Designing a minibinder for a pyridoxamine 5'-phosphate oxidase domain

The target is a putative pyridoxamine 5'-phosphate oxidase domain-containing protein from the Telluria group.

Target sequence: MSAPTLDPGQIAFMRSGVSISVASCDRNGMPQLVRAIGCRVSDDGRRVTVFVPEKKSQAVQRDIFATGAIAVAFTQPSTHRTMQLKSRDARVSALQPDDVQLVEAYRDAFVAEVGAIGFREAMVRTLLSCLPEELVALSFCPSEAYSQTPGPNAGKKLEAGE

Starting binder: MDYLEELLNSGDFKDESKEIKKVLYEAMKEFFTDLEKKDGLSSEEDKEIFKLELLHFKNAILAVKRF

Computed backbone of the complex, before any changes:
Amino acid sequence: MSAPTLDPGQIAFMRSGVSISVASCDRNGMPQLVRAIGCRVSDDGRRVTVFVPEKKSQAVQRDIFATGAIAVAFTQPSTHRTMQLKSRDARVSALQPDDVQLVEAYRDAFVAEVGAIGFREAMVRTLLSCLPEELVALSFCPSEAYSQTPGPNAGKKLEAGE
Amino acid sequence: MDYLEELLNSGDFKDESKEIKKVLYEAMKEFFTDLEKKDGLSSEEDKEIFKLELLHFKNAILAVKRF
């Protein structure tokens, strides 16, 4: 039952132009959702931070204070390749000085990714808009990781070092 | 958000519980708030992004329900 350590290829996928969908749940298991706009991964590959708009994440933040439960899905729009991370130790954390730049880089990457499949840049930038002072960081150490790539390996659980 | 209601009652979503559909609806409504203020969902092609992001939210719900 060792916790997974994210490798460079997984980190590159997570920071690319993928959709980042965050789910939390309350003590009764009722879920809440928010769309993230970028992530950061610690140097040792064991801590993940996702960035969400404050105004759109109040229910998720409330769940995180109550339960610590989080699931995050990273999905490449063009291929439907998906990676999922789960943990019960999530918390709201402080932004670091360079996090605003990571959010901007993520917006550029997602605009490019969905632009290739026909979505307009101005629409996408409006969807991902958030004032820098309104960003919230959610931090966790993944206890489980899954890959869901269309094909024969769909739904396989990722193990440490894989 | 008449299109979102249509999506949730069709296809991959029609068999989801009322509670899950409400969670999906509210999250999508929040995500698209700024775009709706600008009347930015004026074409059928723009509406395809609703489908994309709704499916991605469903993946996250399924993941959290497996705790």
């Amino acid at each position: 039952m060792s916790a997974p350590t994210l490798d460079p290829g997984q980190i590159a996928f997570m920071r690319s132009g993928v959709s980042i969908s965050v789910a939390s749940c309350d003590r009764n298991g009722m879920p809440q959702l928010v769309r993230a706009i970028g992530c950061r991964v610690s140097d040792d590959g064991r801590r993940v931070t996702v960035f969400v708009p404050e105004k759109k994440s109040q229910a998720v933040q409330r769940d995180i204070f109550a339960t610590g439960a989080i699931a995050v899905a990273f999905t490449q729009p063009s291929t439907h390749r998906t990676m999922q991370l789960k943990s019960r130790d999530a918390r709201v954390s402080a932004l670091q000085p360079d996090d605003v730049q990571l959010v901007e880089a993520y917006r550029d990457a997602f605009v490019a990714e969905v632009g290739a499949i026909g979505f307009r840049e101005a629409m996408v930038r409006t969807l991902l808009s958030c004032l820098p002072e309104e960003l919230v960081a959610l931090s966790f150490c993944p206890s489980e990781a899954y890959s869901q790539t269309p094909g024969p390996n769909a739904g396989k659980k990722l193990e440490a070092g894989e | 958000m008449d299109y979102l209601e249509e999506l949730l009652n069709s296809g991959d979503f029609k068999d989801e519980s009322k509670e899950i559909k409400k969670v999906l609806y509210e999250a999508m409504k929040e995500f698209f708030t700024d775009l709706e203020k600008k009347d930015g969902l004026s074409s059928e092609e723009d509406k395809e992004i609703f489908k994309l992001e709704l499916l991605h939210f469903k993946n996250a719900i399924l993941a959290v329900k497996r705790f």

All structures and binding effects here come from computation, not measurement.

Problem 1. With the starting binder as the incumbent, what do Ile20Leu in helix 2 and Ala63His in helix 3 do?

Solution. Predicted affinity is lower. His63 keeps the backbone hydrogen bond to target Lys86 and reaches Gln84, Tyr146 and Gln148, but Leu20 loses isoleucine's packing on target Pro31. That loss, and others elsewhere, may outweigh the gains.

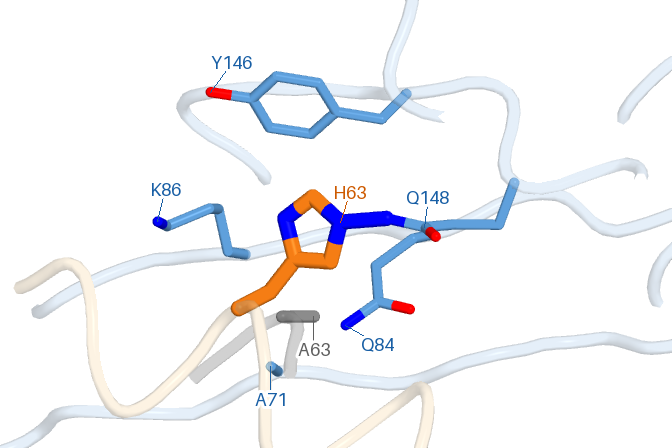
Ala63His near target Lys86, Tyr146 and Gln148, with the old side chain gray, the new one orange and target residues blue. Throughout, dashed lines are the polar contacts of just the one model drawn; only those that persist from model to model count as bonds in the text.

Problem 2. How does a design with Asp46Thr and Arg66Ala, both in helix 3, compare?

Solution. It is expected to be a weaker binder. Neutral threonine cannot replace Asp46's salt bridge to target Arg120, and it only grazes Met123. Position 66 has little contact either way, so the lost charge pair is the likelier cause.

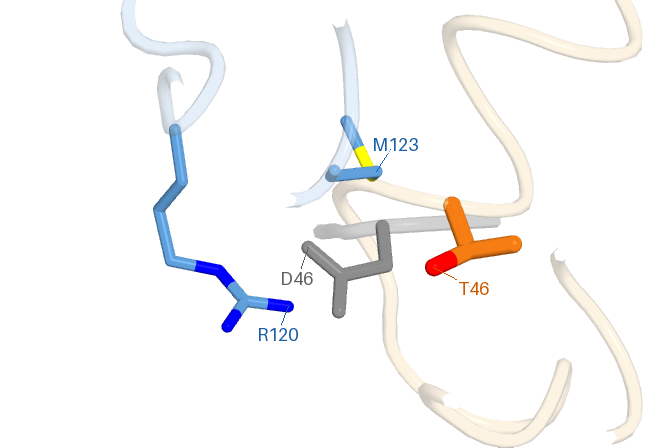
Asp46Thr beside target Arg120 and Met123.

Problem 3. What follows from Ala60Ile with Arg66Val?

Solution. Predicted affinity falls sharply, and no reliable binding arrangement emerges. Ala60 lies against target Ser21, where branched isoleucine may fit poorly. Both new residues also favor helices less, but the cause remains uncertain.

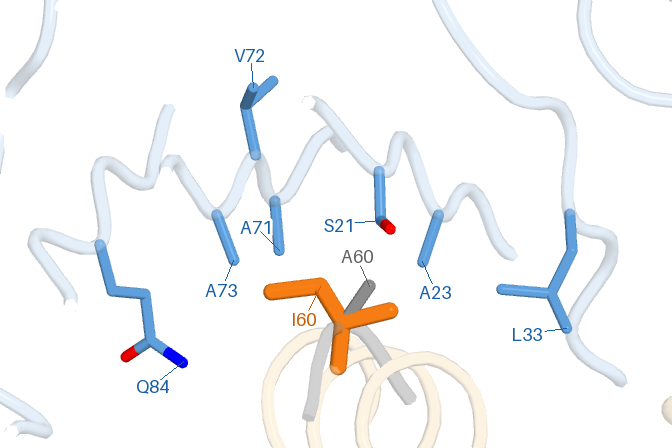
Ala60Ile with target Ser21, Ala23 and Ala73.

Problem 4. What is the effect of Val23Leu, Leu24Ile and Val64Gly?

Solution. A much weaker binder is expected, again without a trustworthy placement. Glycine removes the side chain that covers target Ala23, Ser24, Cys25 and Ala71, and may loosen helix 3. The helix 2 changes near target Leu33 could also contribute.

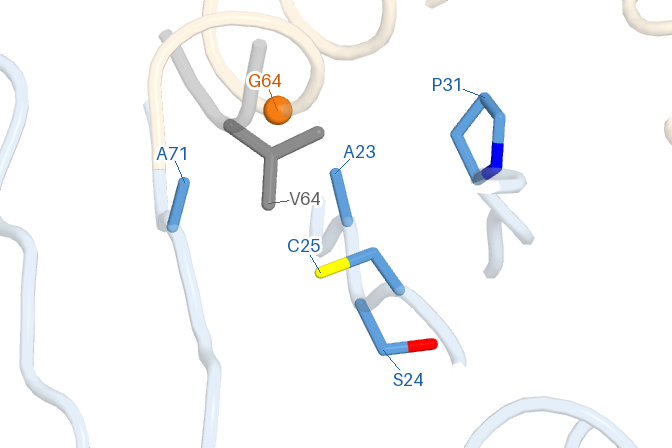
Val64Gly by target Ala23, Cys25 and Ala71.

Problem 5. How does the incumbent respond to Phe57Val and Arg66Gln?

Solution. Predicted affinity is far lower. The ring of Phe57 spans target Ser21, Leu33, Val34 and Arg35, whereas valine reaches only Leu33, and the binder shifts position. Since position 66 remains marginal, the missing ring probably matters most.

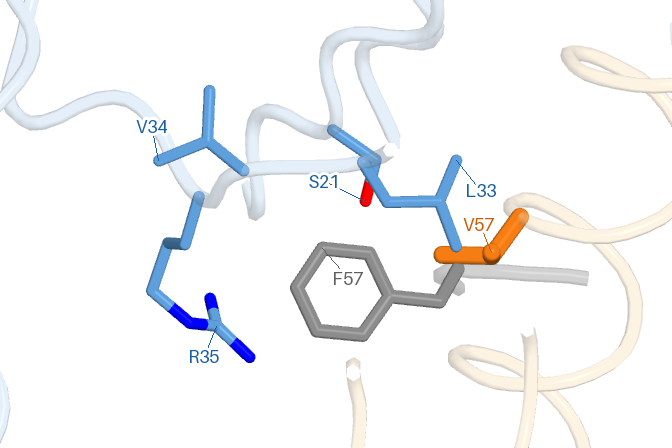
Phe57Val against target Ser21, Leu33, Val34 and Arg35.

Problem 6. What happens with Glu53Asp and Asn59Glu in helix 3?

Solution. This design is expected to be a much weaker binder. Asp53 retains the salt bridge to target Arg35 but loses the packing against it and the hydrogen bond to Ser19, suggesting that length matters alongside charge. Glu59 only brushes target Gln84.

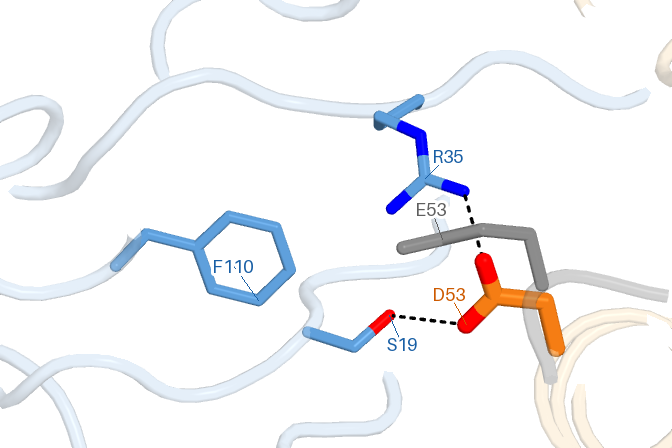
Glu53Asp near target Ser19 and Arg35.

Problem 7. What about Glu30Asp and Asp34His in helix 2?

Solution. Predicted affinity drops. Asp30 still rests against target Lys56. His34 meets target Thr126 but gives up aspartate's salt bridge to Lys56 and hydrogen bond to Ser129, plausibly a poor trade.

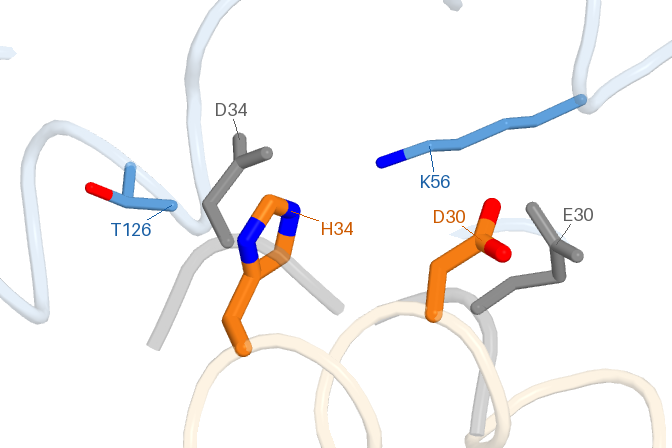
Asp34His and Glu30Asp near target Lys56 and Thr126, with the old binder laid onto the new pose.

Problem 8. How do Leu35Gln in helix 2 and Val64Ile in helix 3 fare?

Solution. The design is expected to be a stronger binder and becomes the incumbent. Ile64 keeps valine's contacts and extends to target Ala69 and Ile70, apparently filling this patch better. Gln35 gives up packing on target Leu127 but hydrogen-bonds to the Met123 backbone. Either change could be responsible.

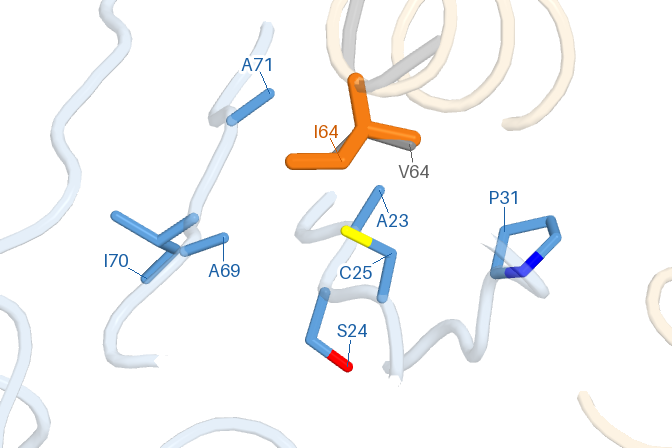
Val64Ile among target Ala23, Cys25, Ala69, Ile70 and Ala71.

Problem 9. What comes of adding Asp39His in helix 2 and Phe67Met at the binder's end?

Solution. Predicted affinity is higher, so both changes carry forward. Where aspartate hardly reaches the target, His39 packs on Ala122 and Met123 and hydrogen-bonds to Thr126 and the Ala122 backbone. Met67 loses target Glu144 but stays along Lys86, Ser87 and Arg88. The contacts point toward histidine, though it is not tested alone.

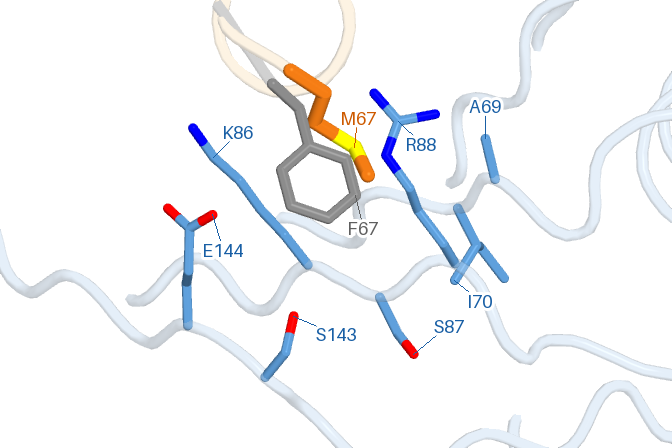
Phe67Met alongside target Lys86, Ser87, Arg88 and Glu144.

Problem 10. How does a design carrying Glu45Ile and His56Leu compare?

Solution. It is expected to be a far weaker binder. Ile45 gains packing on target Gly118 and Phe119. However, Leu56 touches only target Thr75, losing histidine's hydrogen bonds to Ser19 and Ser21 and its contact with Pro77. This site seems to need polar bonding.

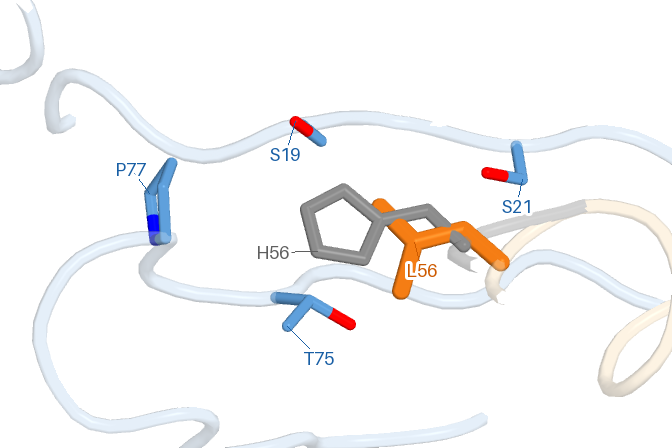
His56Leu with target Ser19, Ser21, Thr75 and Pro77.

Problem 11. What do Glu30Asp and Phe50Leu do together?

Solution. Predicted affinity is about the same, and the incumbent stays. Asp30 engages target Lys56 more closely, while neither residue at position 50 makes lasting contact. Gains and losses elsewhere may cancel. This tolerance of Asp30 hints that His34 is the costly change in design 7.

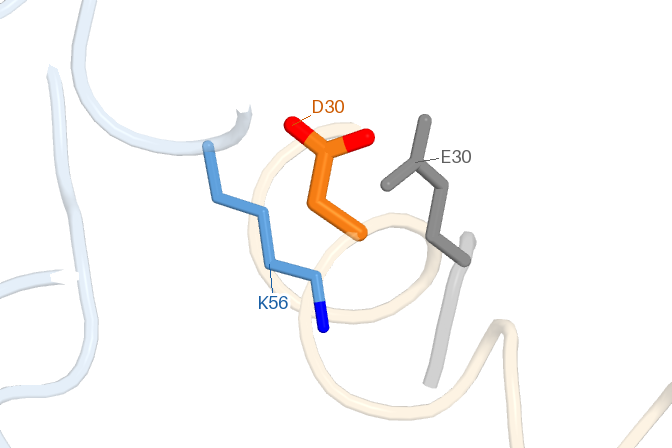
Glu30Asp beside target Lys56.

Problem 12. What is the result of Val23Ile and Ile49Val?

Solution. The design is expected to bind comparably, and neither change is kept. Ile23 adds target Pro31 to its Leu33 contact. Val49 stays on target Phe119 and exchanges Val124 for Met123. These small hydrophobic swaps seem mainly to redistribute packing.

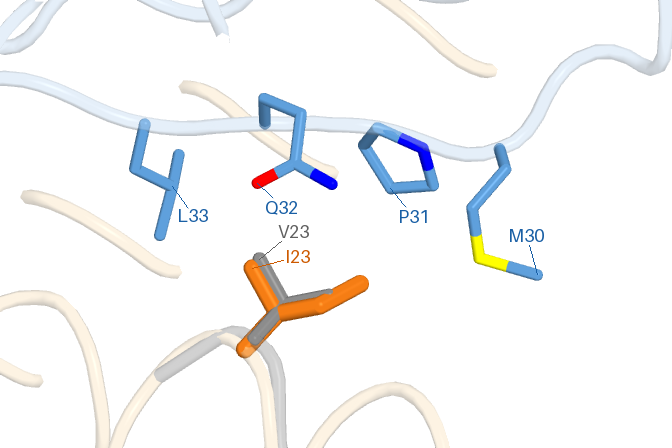
Val23Ile near target Pro31 and Leu33.

Problem 13. How do Glu45Lys, Ile49Phe and Leu52Met, all in helix 3, affect the design?

Solution. Predicted affinity rises, giving a new incumbent. Phe49 keeps target Phe119 and Val124 and adds Phe110, Met123 and Leu127, a hydrophobic cluster well suited to a ring. Lys45 hydrogen-bonds to the target Ile117 backbone and packs on Gly118 and Phe119. Met52 preserves leucine's contacts with target Pro77 and Phe119. The individual contributions cannot be separated.

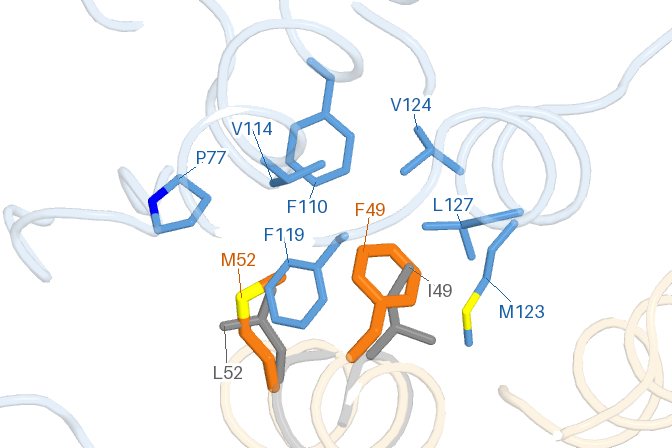
Ile49Phe and Leu52Met among target Pro77, Phe110, Phe119, Met123, Val124 and Leu127.

Problem 14. What follows from Gln35Ser and Ala60Phe?

Solution. A weaker binder is expected. Short Ser35 nearly loses touch with target Met123. Phe60 spreads beyond target Ser21 to neighbors including Ala23, Leu33 and Ala73, yet binder Ile20 leaves target Pro31, and backbone bonds to target Arg120 disappear. The ring may gain contacts by displacing the binder.

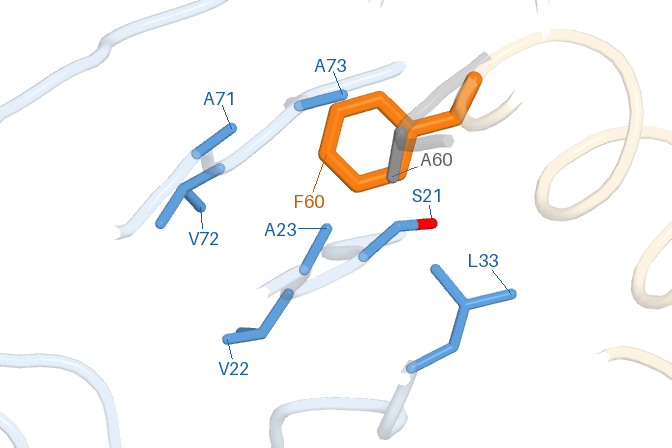
Ala60Phe over target Ser21, Ala23, Leu33 and Ala73.

Problem 15. What happens with Ala27Tyr, Lys45Pro and Met52Phe?

Solution. Predicted affinity is much lower. Tyr27 adds packing on target Val34 and a hydrogen bond to the Arg35 backbone. But Pro45 loses the bond to target Ile117 and most nearby packing, while Phe52 loses target Pro77. Both may weaken the hold around target Phe119.

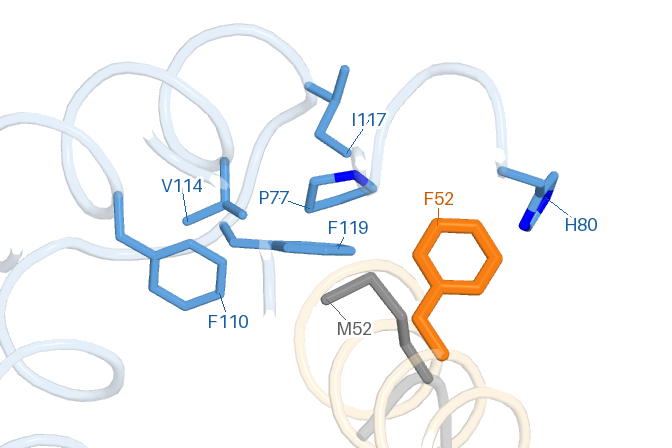
Met52Phe near target Pro77 and Phe119.

Problem 16. How does the combination of Asp46Tyr and Met52Ile fare?

Solution. It is expected to be a much weaker binder. Tyr46 still packs on target Met123 but, like threonine earlier, forfeits the Arg120 salt bridge. Ile52 keeps target Phe119 and misses Pro77, perhaps because it branches close to the backbone. Either loss could hurt.

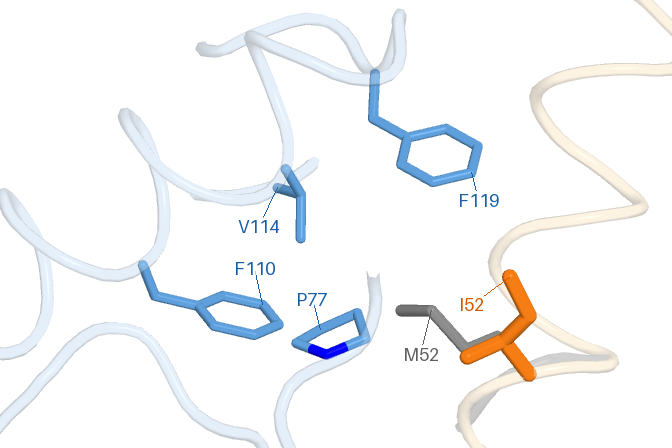
Met52Ile near target Pro77 and Phe119.

Problem 17. What is the effect of His56Tyr and Asn59Ser?

Solution. Predicted affinity declines. Tyr56 still packs on target Ser19 and Thr75 but loses the hydrogen bonds to Ser19 and Ser21. Ser59's new bond to target Gln84 apparently cannot compensate. Histidine's particular geometry, beyond having a polar ring, seems important.

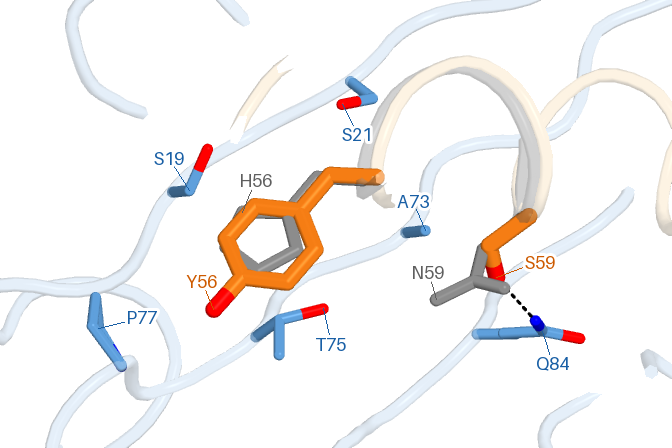
His56Tyr and Asn59Ser with target Ser19, Ser21, Thr75 and Gln84.

Problem 18. What do Glu48Tyr, Phe49Tyr and Ala60Glu do?

Solution. The design is expected to be a far weaker binder. Tyr48 moves from target Phe119 to His80. Tyr49 touches only target Ile117 and Phe119, perhaps because its hydroxyl suits the hydrophobic cluster poorly. Glu60 trades target Ser21 for Ala73 and a hydrogen bond to Gln84, but brings charge to a largely nonpolar spot. Each may contribute.

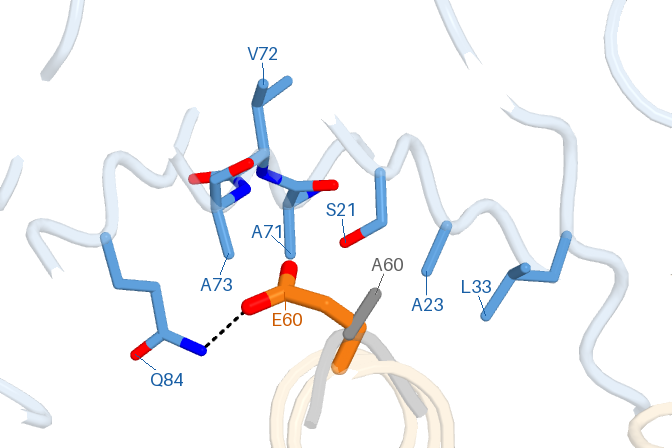
Ala60Glu near target Ser21, Ala73 and Gln84.

The best overall is design 13, which carries Leu35Gln, Asp39His, Glu45Lys, Ile49Phe, Leu52Met, Val64Ile and Phe67Met. Its interface is modelled with confidence, and its predicted affinity is far higher than the starting binder's.

Final binder: MDYLEELLNSGDFKDESKEIKKVLYEAMKEFFTDQEKKHGLSSEKDKEFFKMELLHFKNAILAIKRM

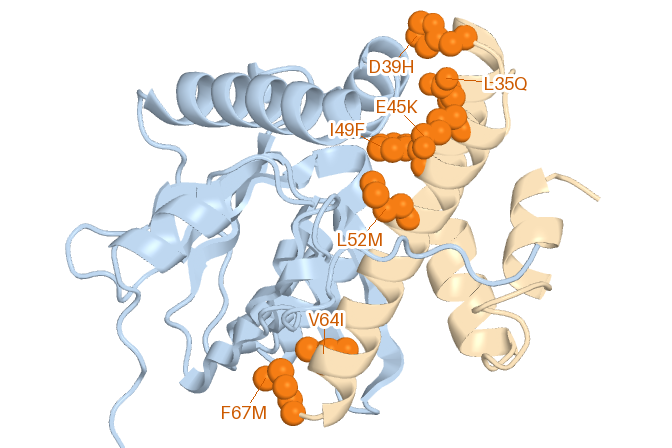
The final complex, with the target pale blue, the binder pale orange and side chains that differ from the start as orange spheres.

The predictions favor a binder whose helix 3 supplies well-fitted hydrophobic side chains: phenylalanine at 49 for the cluster around target Phe119, phenylalanine at 57 over target Leu33 and Arg35, and isoleucine at 64 by target Cys25 and Ala71. Methionine or leucine at 52 bridges target Pro77 and Phe119, while alanine suits position 60.

They also favor precise polar partners: binder Asp46 for target Arg120, Glu53 for target Arg35 and Ser19, and His56 for target Ser19 and Ser21. Binder His39 and Lys45 add hydrogen bonds, though their benefit is seen only alongside other changes. Designs fare worse in the predictions when they remove the acid at 34 or 46, shorten 53, 57 or 64, replace His56, enlarge Ala60, or put isoleucine or phenylalanine at 52.